The binder covers a helix near the N-terminus of the head-tail joining protein from Nitrospirillum, along with the loop after it and parts of the neighbouring strands. All structures and outcomes here are computed, so every statement about binding is a prediction from a modelled interface.

Target sequence: MPDVFDVALDALYADPNMACDGVYTPDGGAPVAVRVVWAQPDRDFSSSNGGGVTARATIARIRTSELPAAARGAALVVDGVPYQVDKPTQPGKRRREWHLELSPL

Starting binder sequence: HNFERRRFNLVKYEIPTDNATLILFAPEDGSGDLHLFITAKKDVDLKKFAKSIIKNFKKRGIDVDEKSIIIDEKNRTIEFDAKAPKPQ

A model of the two together, with the target as the first chain:
Amino acid sequence: MPDVFDVALDALYADPNMACDGVYTPDGGAPVAVRVVWAQPDRDFSSSNGGGVTARATIARIRTSELPAAARGAALVVDGVPYQVDKPTQPGKRRREWHLELSPL
Amino acid sequence: HNFERRRFNLVKYEIPTDNATLILFAPEDGSGDLHLFITAKKDVDLKKFAKSIIKNFKKRGIDVDEKSIIIDEKNRTIEFDAKAPKPQ
């Protein structure tokens, strides 16, 4: 049974003001079309000046429903710009989204 | 108001993005009730943004309460109530 957040999230990801088209390619695997939301990092004082939580991180959000698994070393192309996946995480109990930390290729 | 607090234990889901911060609120009970609150960036056309989101909600069967829609140009916010569809 889909919960209300899953239904709403799907509607938000469909919006071109929120999301853009991307292609995720696992290392050695077939490409998968996905919708990508660019995450805004948390902006507390320690995050803006701290090491591992600096505001400069490039983070893409992708729904788990479109991407059941994600791994370091995969490629993500967004608007023709290629990135490498450095660190995939699924925050929250429901694991609705992947947060992919990226580096440019 | 105590009876509302006992009926509505709200869960929120926050989506901070480059274009806006969106917050979804819903009761824990898995009903269809939903409240959306959006703080947009200065250069986003709020009315067009709201119309687009509401259109996408309606397309997916989410019943938007038209009387609840508030667009605040000064604070750059959009909010509305909605109800998600029955389970498929």

The 88-residue minibinder lays its strands and first helix against the target's helix, which runs from about Val4 to Ala14. Binder Pro16 and Asp18 form backbone hydrogen bonds with target Gln40 and Trp38, respectively. Each variant changes the binder and is compared with the working design, initially the starting sequence.

V11E replaces a first-strand valine that rests on target Phe5. Once it is introduced, the predicted interaction weakens. The glutamate leaves Phe5 and only grazes target Arg96, so it probably gives up a nonpolar contact without earning a salt bridge.

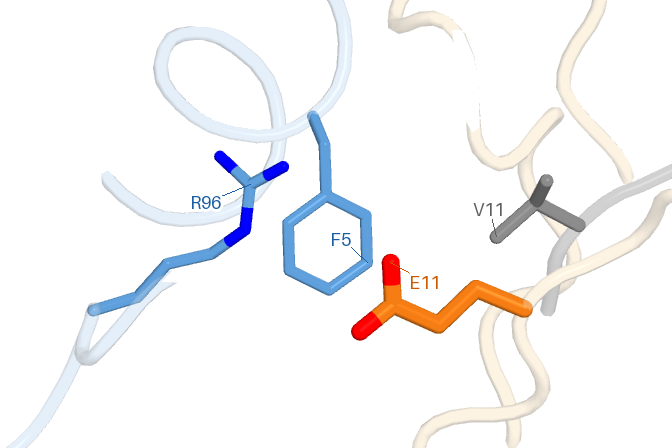
V11E near target Phe5 and Arg96, with the old side chain gray, the new one orange and target residues blue. Only one of the repeated predictions is pictured each time, with dashes for its possible hydrogen bonds; some don't hold up in repeat predictions, and the text doesn't count them.

L22K+A84I changes a second-strand leucine lying against target Leu12 and Met18, and a loop alanine touching target Val4. The calculations indicate that the pair strongly disfavors complex formation. Ile84 reaches target Val4 and Val7, but Lys22 finds no lasting partner. Replacing a greasy contact with a charge is the likelier cause, though neither change is tested alone.

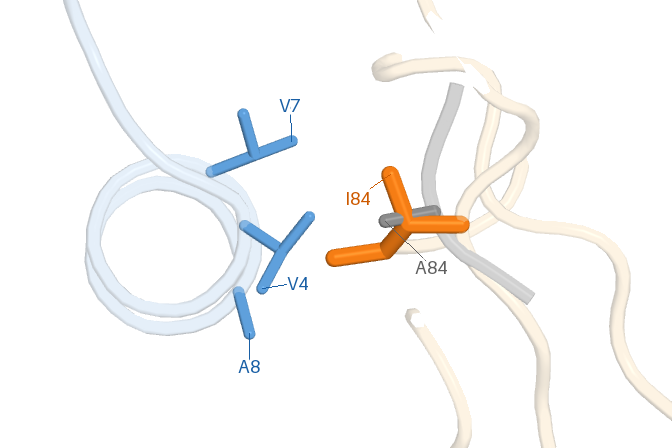
A84I beside target Val4, Val7 and Ala8.

Y13S shortens a first-strand tyrosine that contacts target Phe5 and Arg96 and hydrogen-bonds to target Glu97. Following this change, the modelled complex is less stable. Serine keeps only the Phe5 contact, presumably because it is too short to span the gap to Arg96 and Glu97. New hydrogen bonds elsewhere do not compensate.

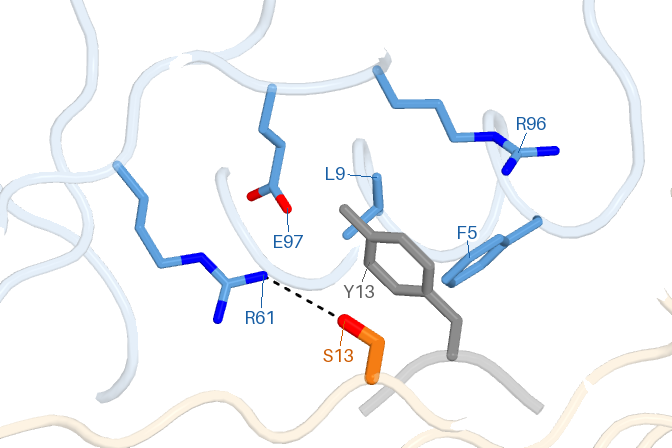
Y13S with target Phe5, Leu9, Arg61, Arg96 and Glu97.

L36F enlarges a third-strand leucine that just brushes target Leu12. Applied to the working design, it disfavors predicted binding. The ring meets target Ala8, but binder Leu24 loses that same residue and binder Leu22 loses target Met18. The added bulk seems to displace its neighbours.

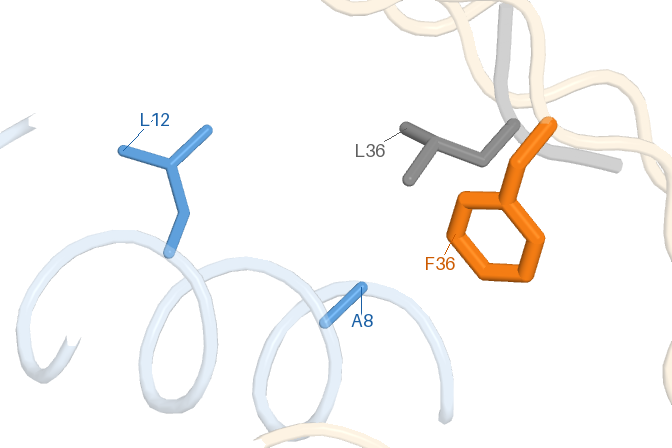
L36F beside target Ala8 and Leu12.

I15F+N56S alters a first-strand isoleucine against target Arg61 and a helix asparagine against target Ala11 and Ala14. Carrying both, the binder is impaired in predicted binding. Phe15 keeps Arg61 and adds target Leu9, Leu12 and Met18, while Ser56 hardly reaches the alanines. Binder Leu24 and Ile53 lose contacts with the target helix, which suggests crowding by the ring, although the two effects cannot be separated.

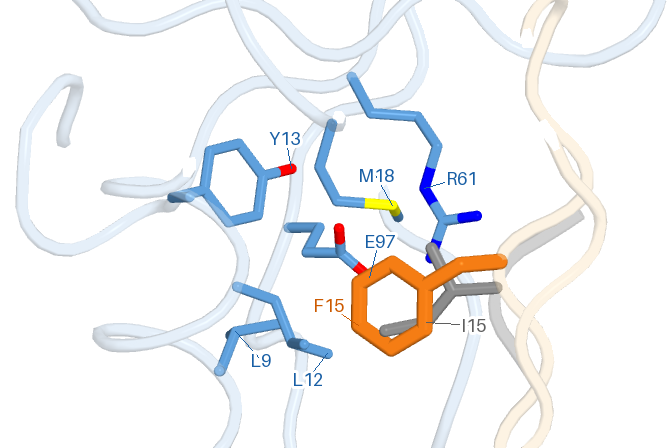
I15F among target Leu9, Leu12, Tyr13, Met18, Arg61 and Glu97.

I15E+N56I changes the same residues, the isoleucine by target Arg61 and the asparagine by target Ala11 and Ala14. This sequence is predicted to bind much more loosely. Glu15 touches target Leu9 and forms a salt bridge with Arg61, but also sits close to the negative target Glu97. Ile56 keeps only Ala11, and the whole binder shifts. Repulsion may offset the salt bridge, though either change could be responsible.

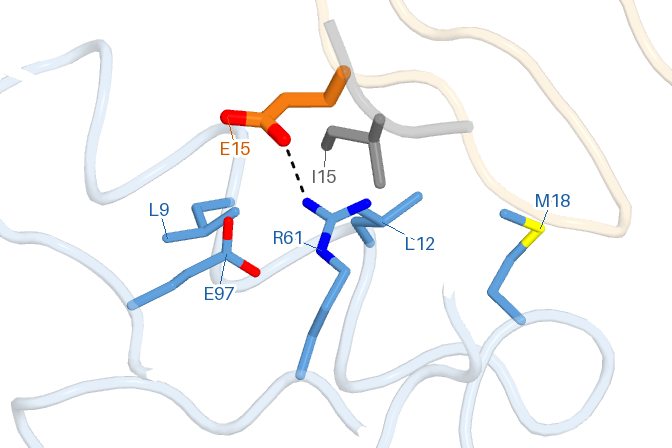
I15E with target Leu9, Leu12, Met18, Arg61 and Glu97.

F25L+P85A replaces a second-strand phenylalanine that skims target Phe5 and a loop proline with no consistent target contact. Once the pair is introduced, the predicted interaction persists essentially unaltered. Leu25 is just as marginal and Ala85 stays clear of the target, so both positions appear peripheral. The pair is not kept.

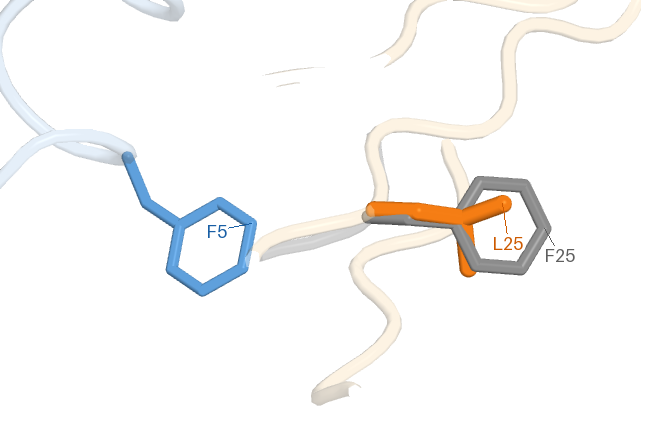
F25L near target Phe5.

V11F puts a ring in place of the valine resting on target Phe5. The calculations indicate that it disfavors complex formation. Phe11 makes no stable target contact, and binder Ile53 and Phe57 lose target Leu12 and Ala8, respectively. Since glutamate also fares worse, this site probably needs a compact shape as well as nonpolar character.

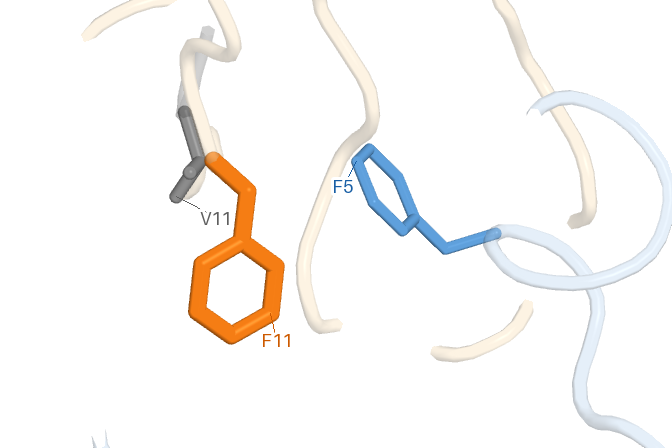
V11F near target Phe5.

I62F changes a loop isoleucine that touches target Val7. Following this change, the modelled complex is more stable. The phenylalanine spreads across target Val4, Val7 and Ala8, and binder Gly30 gains a backbone hydrogen bond to Val4. A broad ring likely covers these small nonpolar side chains more fully. I62F enters the working design.

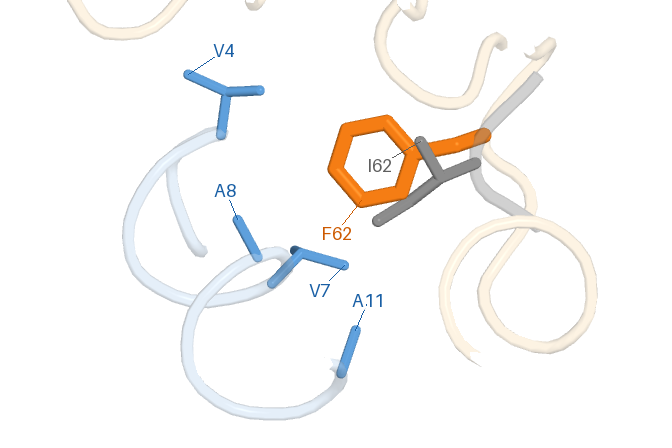
I62F beside target Val4, Val7, Ala8 and Ala11.

L34E+F57L alters a third-strand leucine against target Val4 and a helix phenylalanine spanning target Ala8, Ala11 and Leu12. Applied to the working design, the pair strongly disfavors predicted binding. Glu34 still meets Val4, now placing a charge against a nonpolar group, and Leu57 retains only Ala11. Both plausibly erode the hydrophobic interface, in unknown proportions.

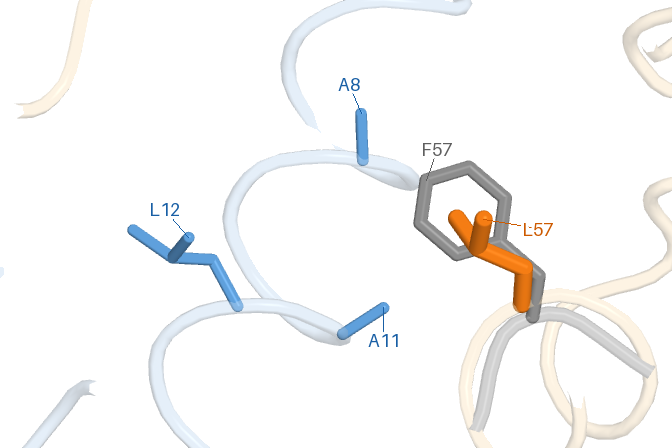
F57L beside target Ala8, Ala11 and Leu12.

Y13H replaces the tyrosine that now contacts target Phe5, Leu9, Arg96 and Glu97 and hydrogen-bonds to the last. Carrying it, the binder is impaired in predicted binding. Histidine preserves the hydrogen bond and the Phe5 contact but loses the remaining packing. Together with the serine result, this suggests that tyrosine's large ring matters and the hydrogen bond alone is insufficient.

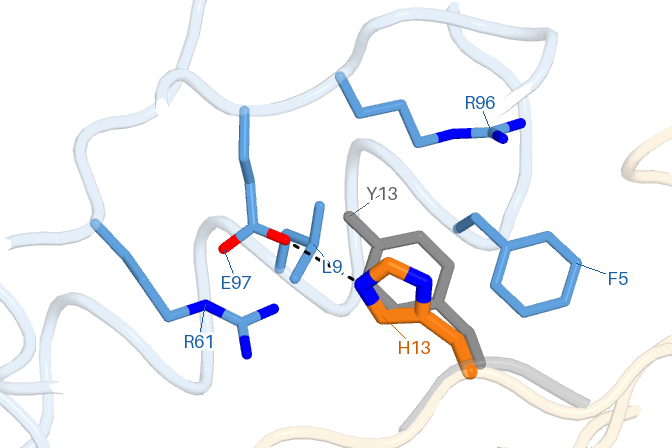
Y13H with target Phe5, Leu9, Arg61, Arg96 and Glu97.

A84F enlarges the loop alanine next to target Val4. The resulting sequence is predicted to bind more tightly. The ring trades Val4 for target Pro2 and Val7, and binder Leu34 picks up target Phe5, although the Gly30 hydrogen bond disappears. Better coverage of the nonpolar start of the target helix is a likely reason. A84F is carried forward.

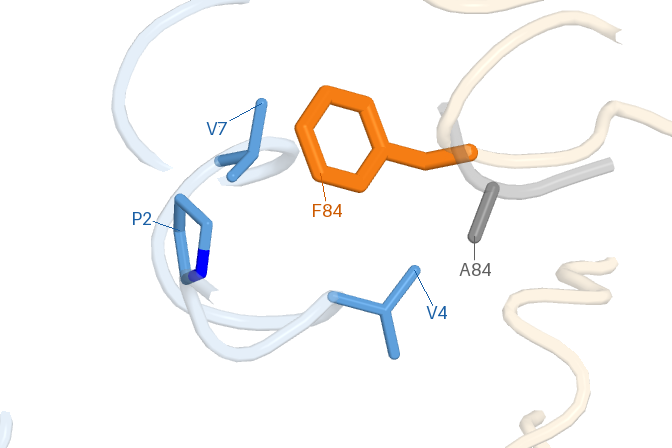
A84F beside target Pro2, Val4 and Val7.

L24E makes an acid of the second-strand leucine lying against target Phe5 and Leu12. Once it is introduced, the predicted interaction weakens sharply. The glutamate holds no regular target contact, and the backbone hydrogen bond from binder Pro16 to target Gln40 is lost. A carboxylate is costly to strip of water, and this nonpolar surface probably offers nothing in return.

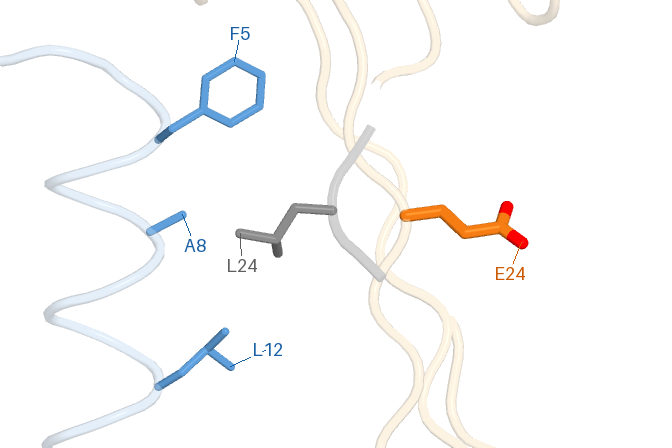
L24E near target Phe5, Ala8 and Leu12.

A26K+N56S changes a second-strand alanine touching target Phe5 and the helix asparagine, which now contacts target Ala11 and hydrogen-bonds to its backbone. The calculations indicate that the pair favors complex formation. Lys26 lies along target Val4 and Phe5 and forms a salt bridge with target Asp3, despite the positive target Arg96 nearby. Ser56 keeps the backbone hydrogen bond. Lysine suits a site that is nonpolar at its base and acidic beyond, but its share of the gain is not isolated. Both changes join the working design.

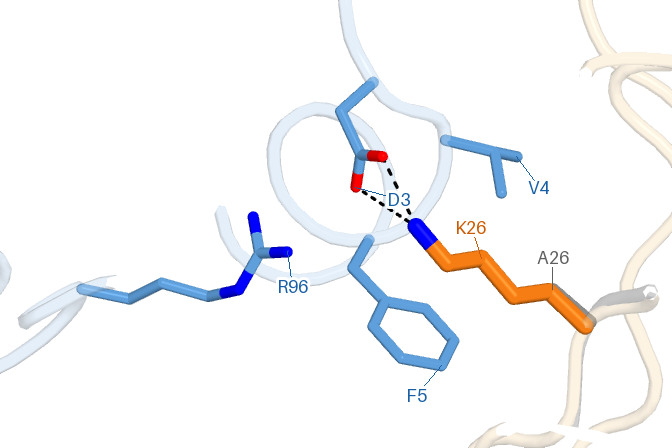
A26K with target Asp3, Val4, Phe5 and Arg96.

L24Y replaces the leucine that now sits against target Phe5 and Ala8. Following this change, the modelled complex is far less stable. Tyrosine keeps both and adds target Leu12, yet binder Tyr13 loses its packing against target Arg96 and Glu97. The local contacts do not explain so large a drop. Taken with the glutamate result, it suggests a snug site that resists polar groups and perhaps bulk.

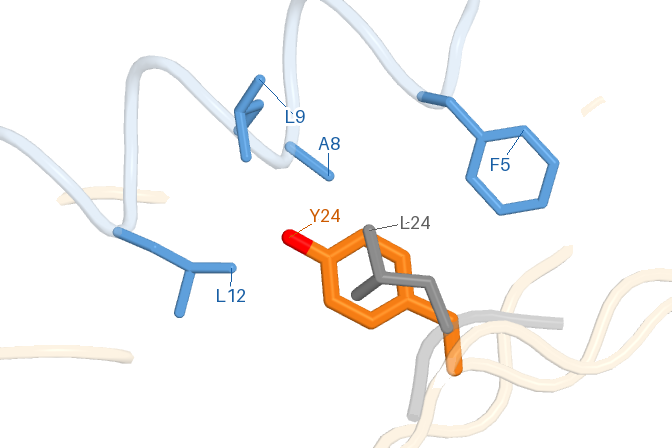
L24Y among target Phe5, Ala8, Leu9 and Leu12.

V11I slightly lengthens the valine against target Phe5. Applied to the working design, it is roughly neutral for predicted binding. Isoleucine keeps the Phe5 contact that glutamate and phenylalanine both lose, consistent with a preference for a compact, branched, nonpolar side chain. Valine stays.

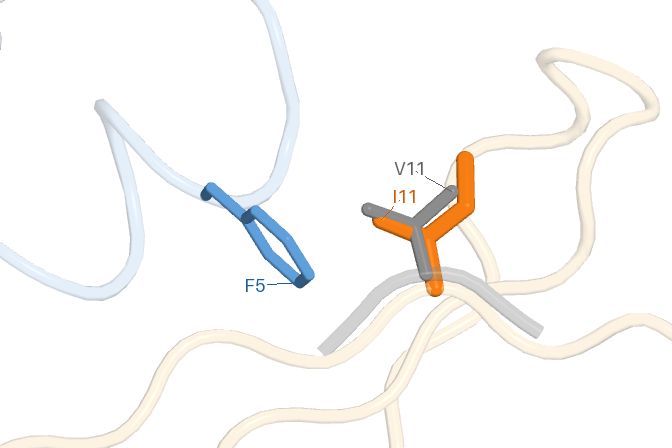
V11I beside target Phe5.

F62W enlarges the loop ring covering target Val4, Val7 and Ala8. Carrying it, the binder is about unchanged in predicted binding. Tryptophan touches the same residues, while binder Phe84 loses target Pro2 and binder Lys86 gains target Met1. Phenylalanine seems to cover this patch adequately already, and it is retained.

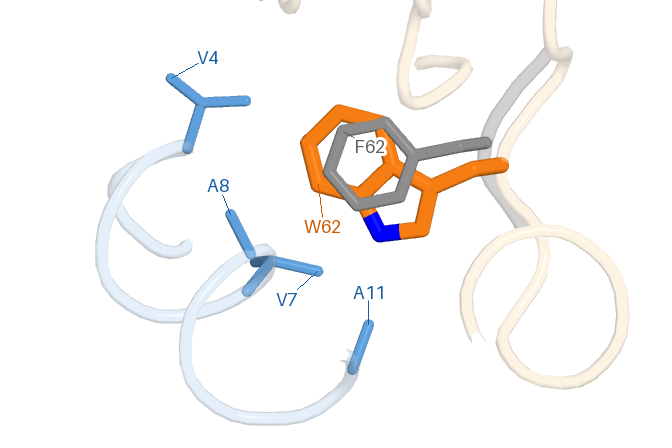
F62W beside target Val4, Val7, Ala8 and Ala11.

F49T shrinks a helix phenylalanine lying against target Asn17 and Met18. This sequence is predicted to bind about as tightly as the working design. Threonine has no persistent target contact, and binder Asn19 loses its hydrogen bond to the Asn17 backbone. These contacts with the target's loop apparently contribute little. The change is not adopted.

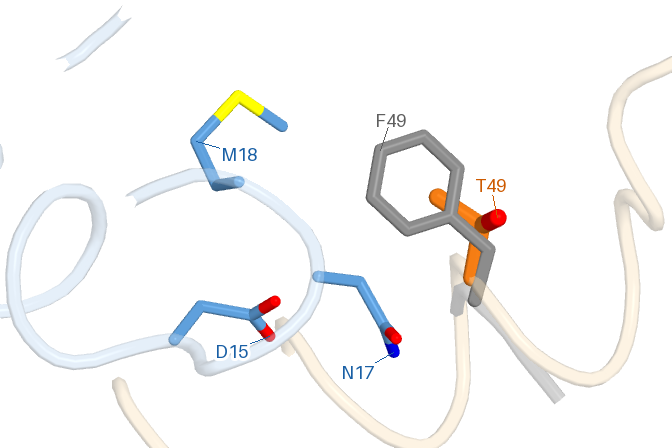
F49T near target Asp15, Asn17 and Met18.

E14Q removes the charge from a first-strand glutamate that only grazes target Arg61. Once it is introduced, the predicted interaction stays much the same. Glutamine's contact is equally faint, so the original charge probably does little for the interface. Glutamate remains.

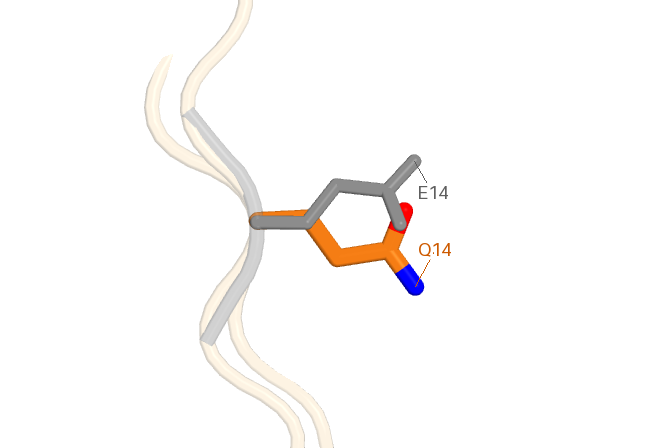
E14Q, with no target residue close enough to be drawn.

The best design overall carries A26K+N56S+I62F+A84F. It is predicted to bind far better than the starting binder, and its interface is modelled with confidence.

Final binder sequence: HNFERRRFNLVKYEIPTDNATLILFKPEDGSGDLHLFITAKKDVDLKKFAKSIIKSFKKRGFDVDEKSIIIDEKNRTIEFDAKFPKPQ

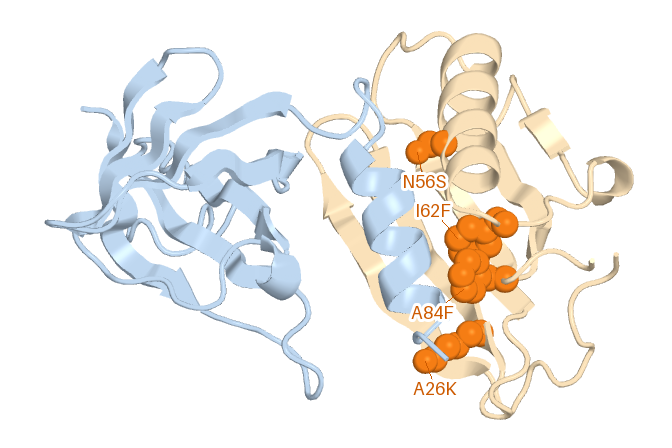
The final complex, with the target pale blue, the binder pale orange and side chains that differ from the start as orange spheres.

The predictions favor a binder that closely covers the nonpolar face of the target helix, formed by Val4, Phe5, Val7, Ala8, Ala11 and Leu12. On the binder's strands, that means valine or isoleucine at 11, leucine at 24, and leucine rather than a ring at 36. Paired changes also point, less certainly, to keeping binder Ile15, Leu22, Leu34 and Phe57. Binder loop positions 62 and 84 have room for aromatic rings, with phenylalanine or tryptophan at 62 and phenylalanine at 84 covering the start of the target helix.

Polar groups are favored where the target offers a partner. Binder Tyr13 combines ring packing with a hydrogen bond to target Glu97, and binder Lys26, favored together with Ser56, reaches target Asp3. The backbone hydrogen bonds from binder Pro16 and Asp18 to target Gln40 and Trp38 remain in the final model. Binder positions 14, 25, 49 and 85 tolerate the replacements tried.

The predictions argue against charges facing the nonpolar surface without a partner, smaller side chains at binder position 13, and rings at binder positions 11, 24 and 36. Even a side chain that touches more of the target can lower predicted binding, as seen where its neighbours lose their own contacts.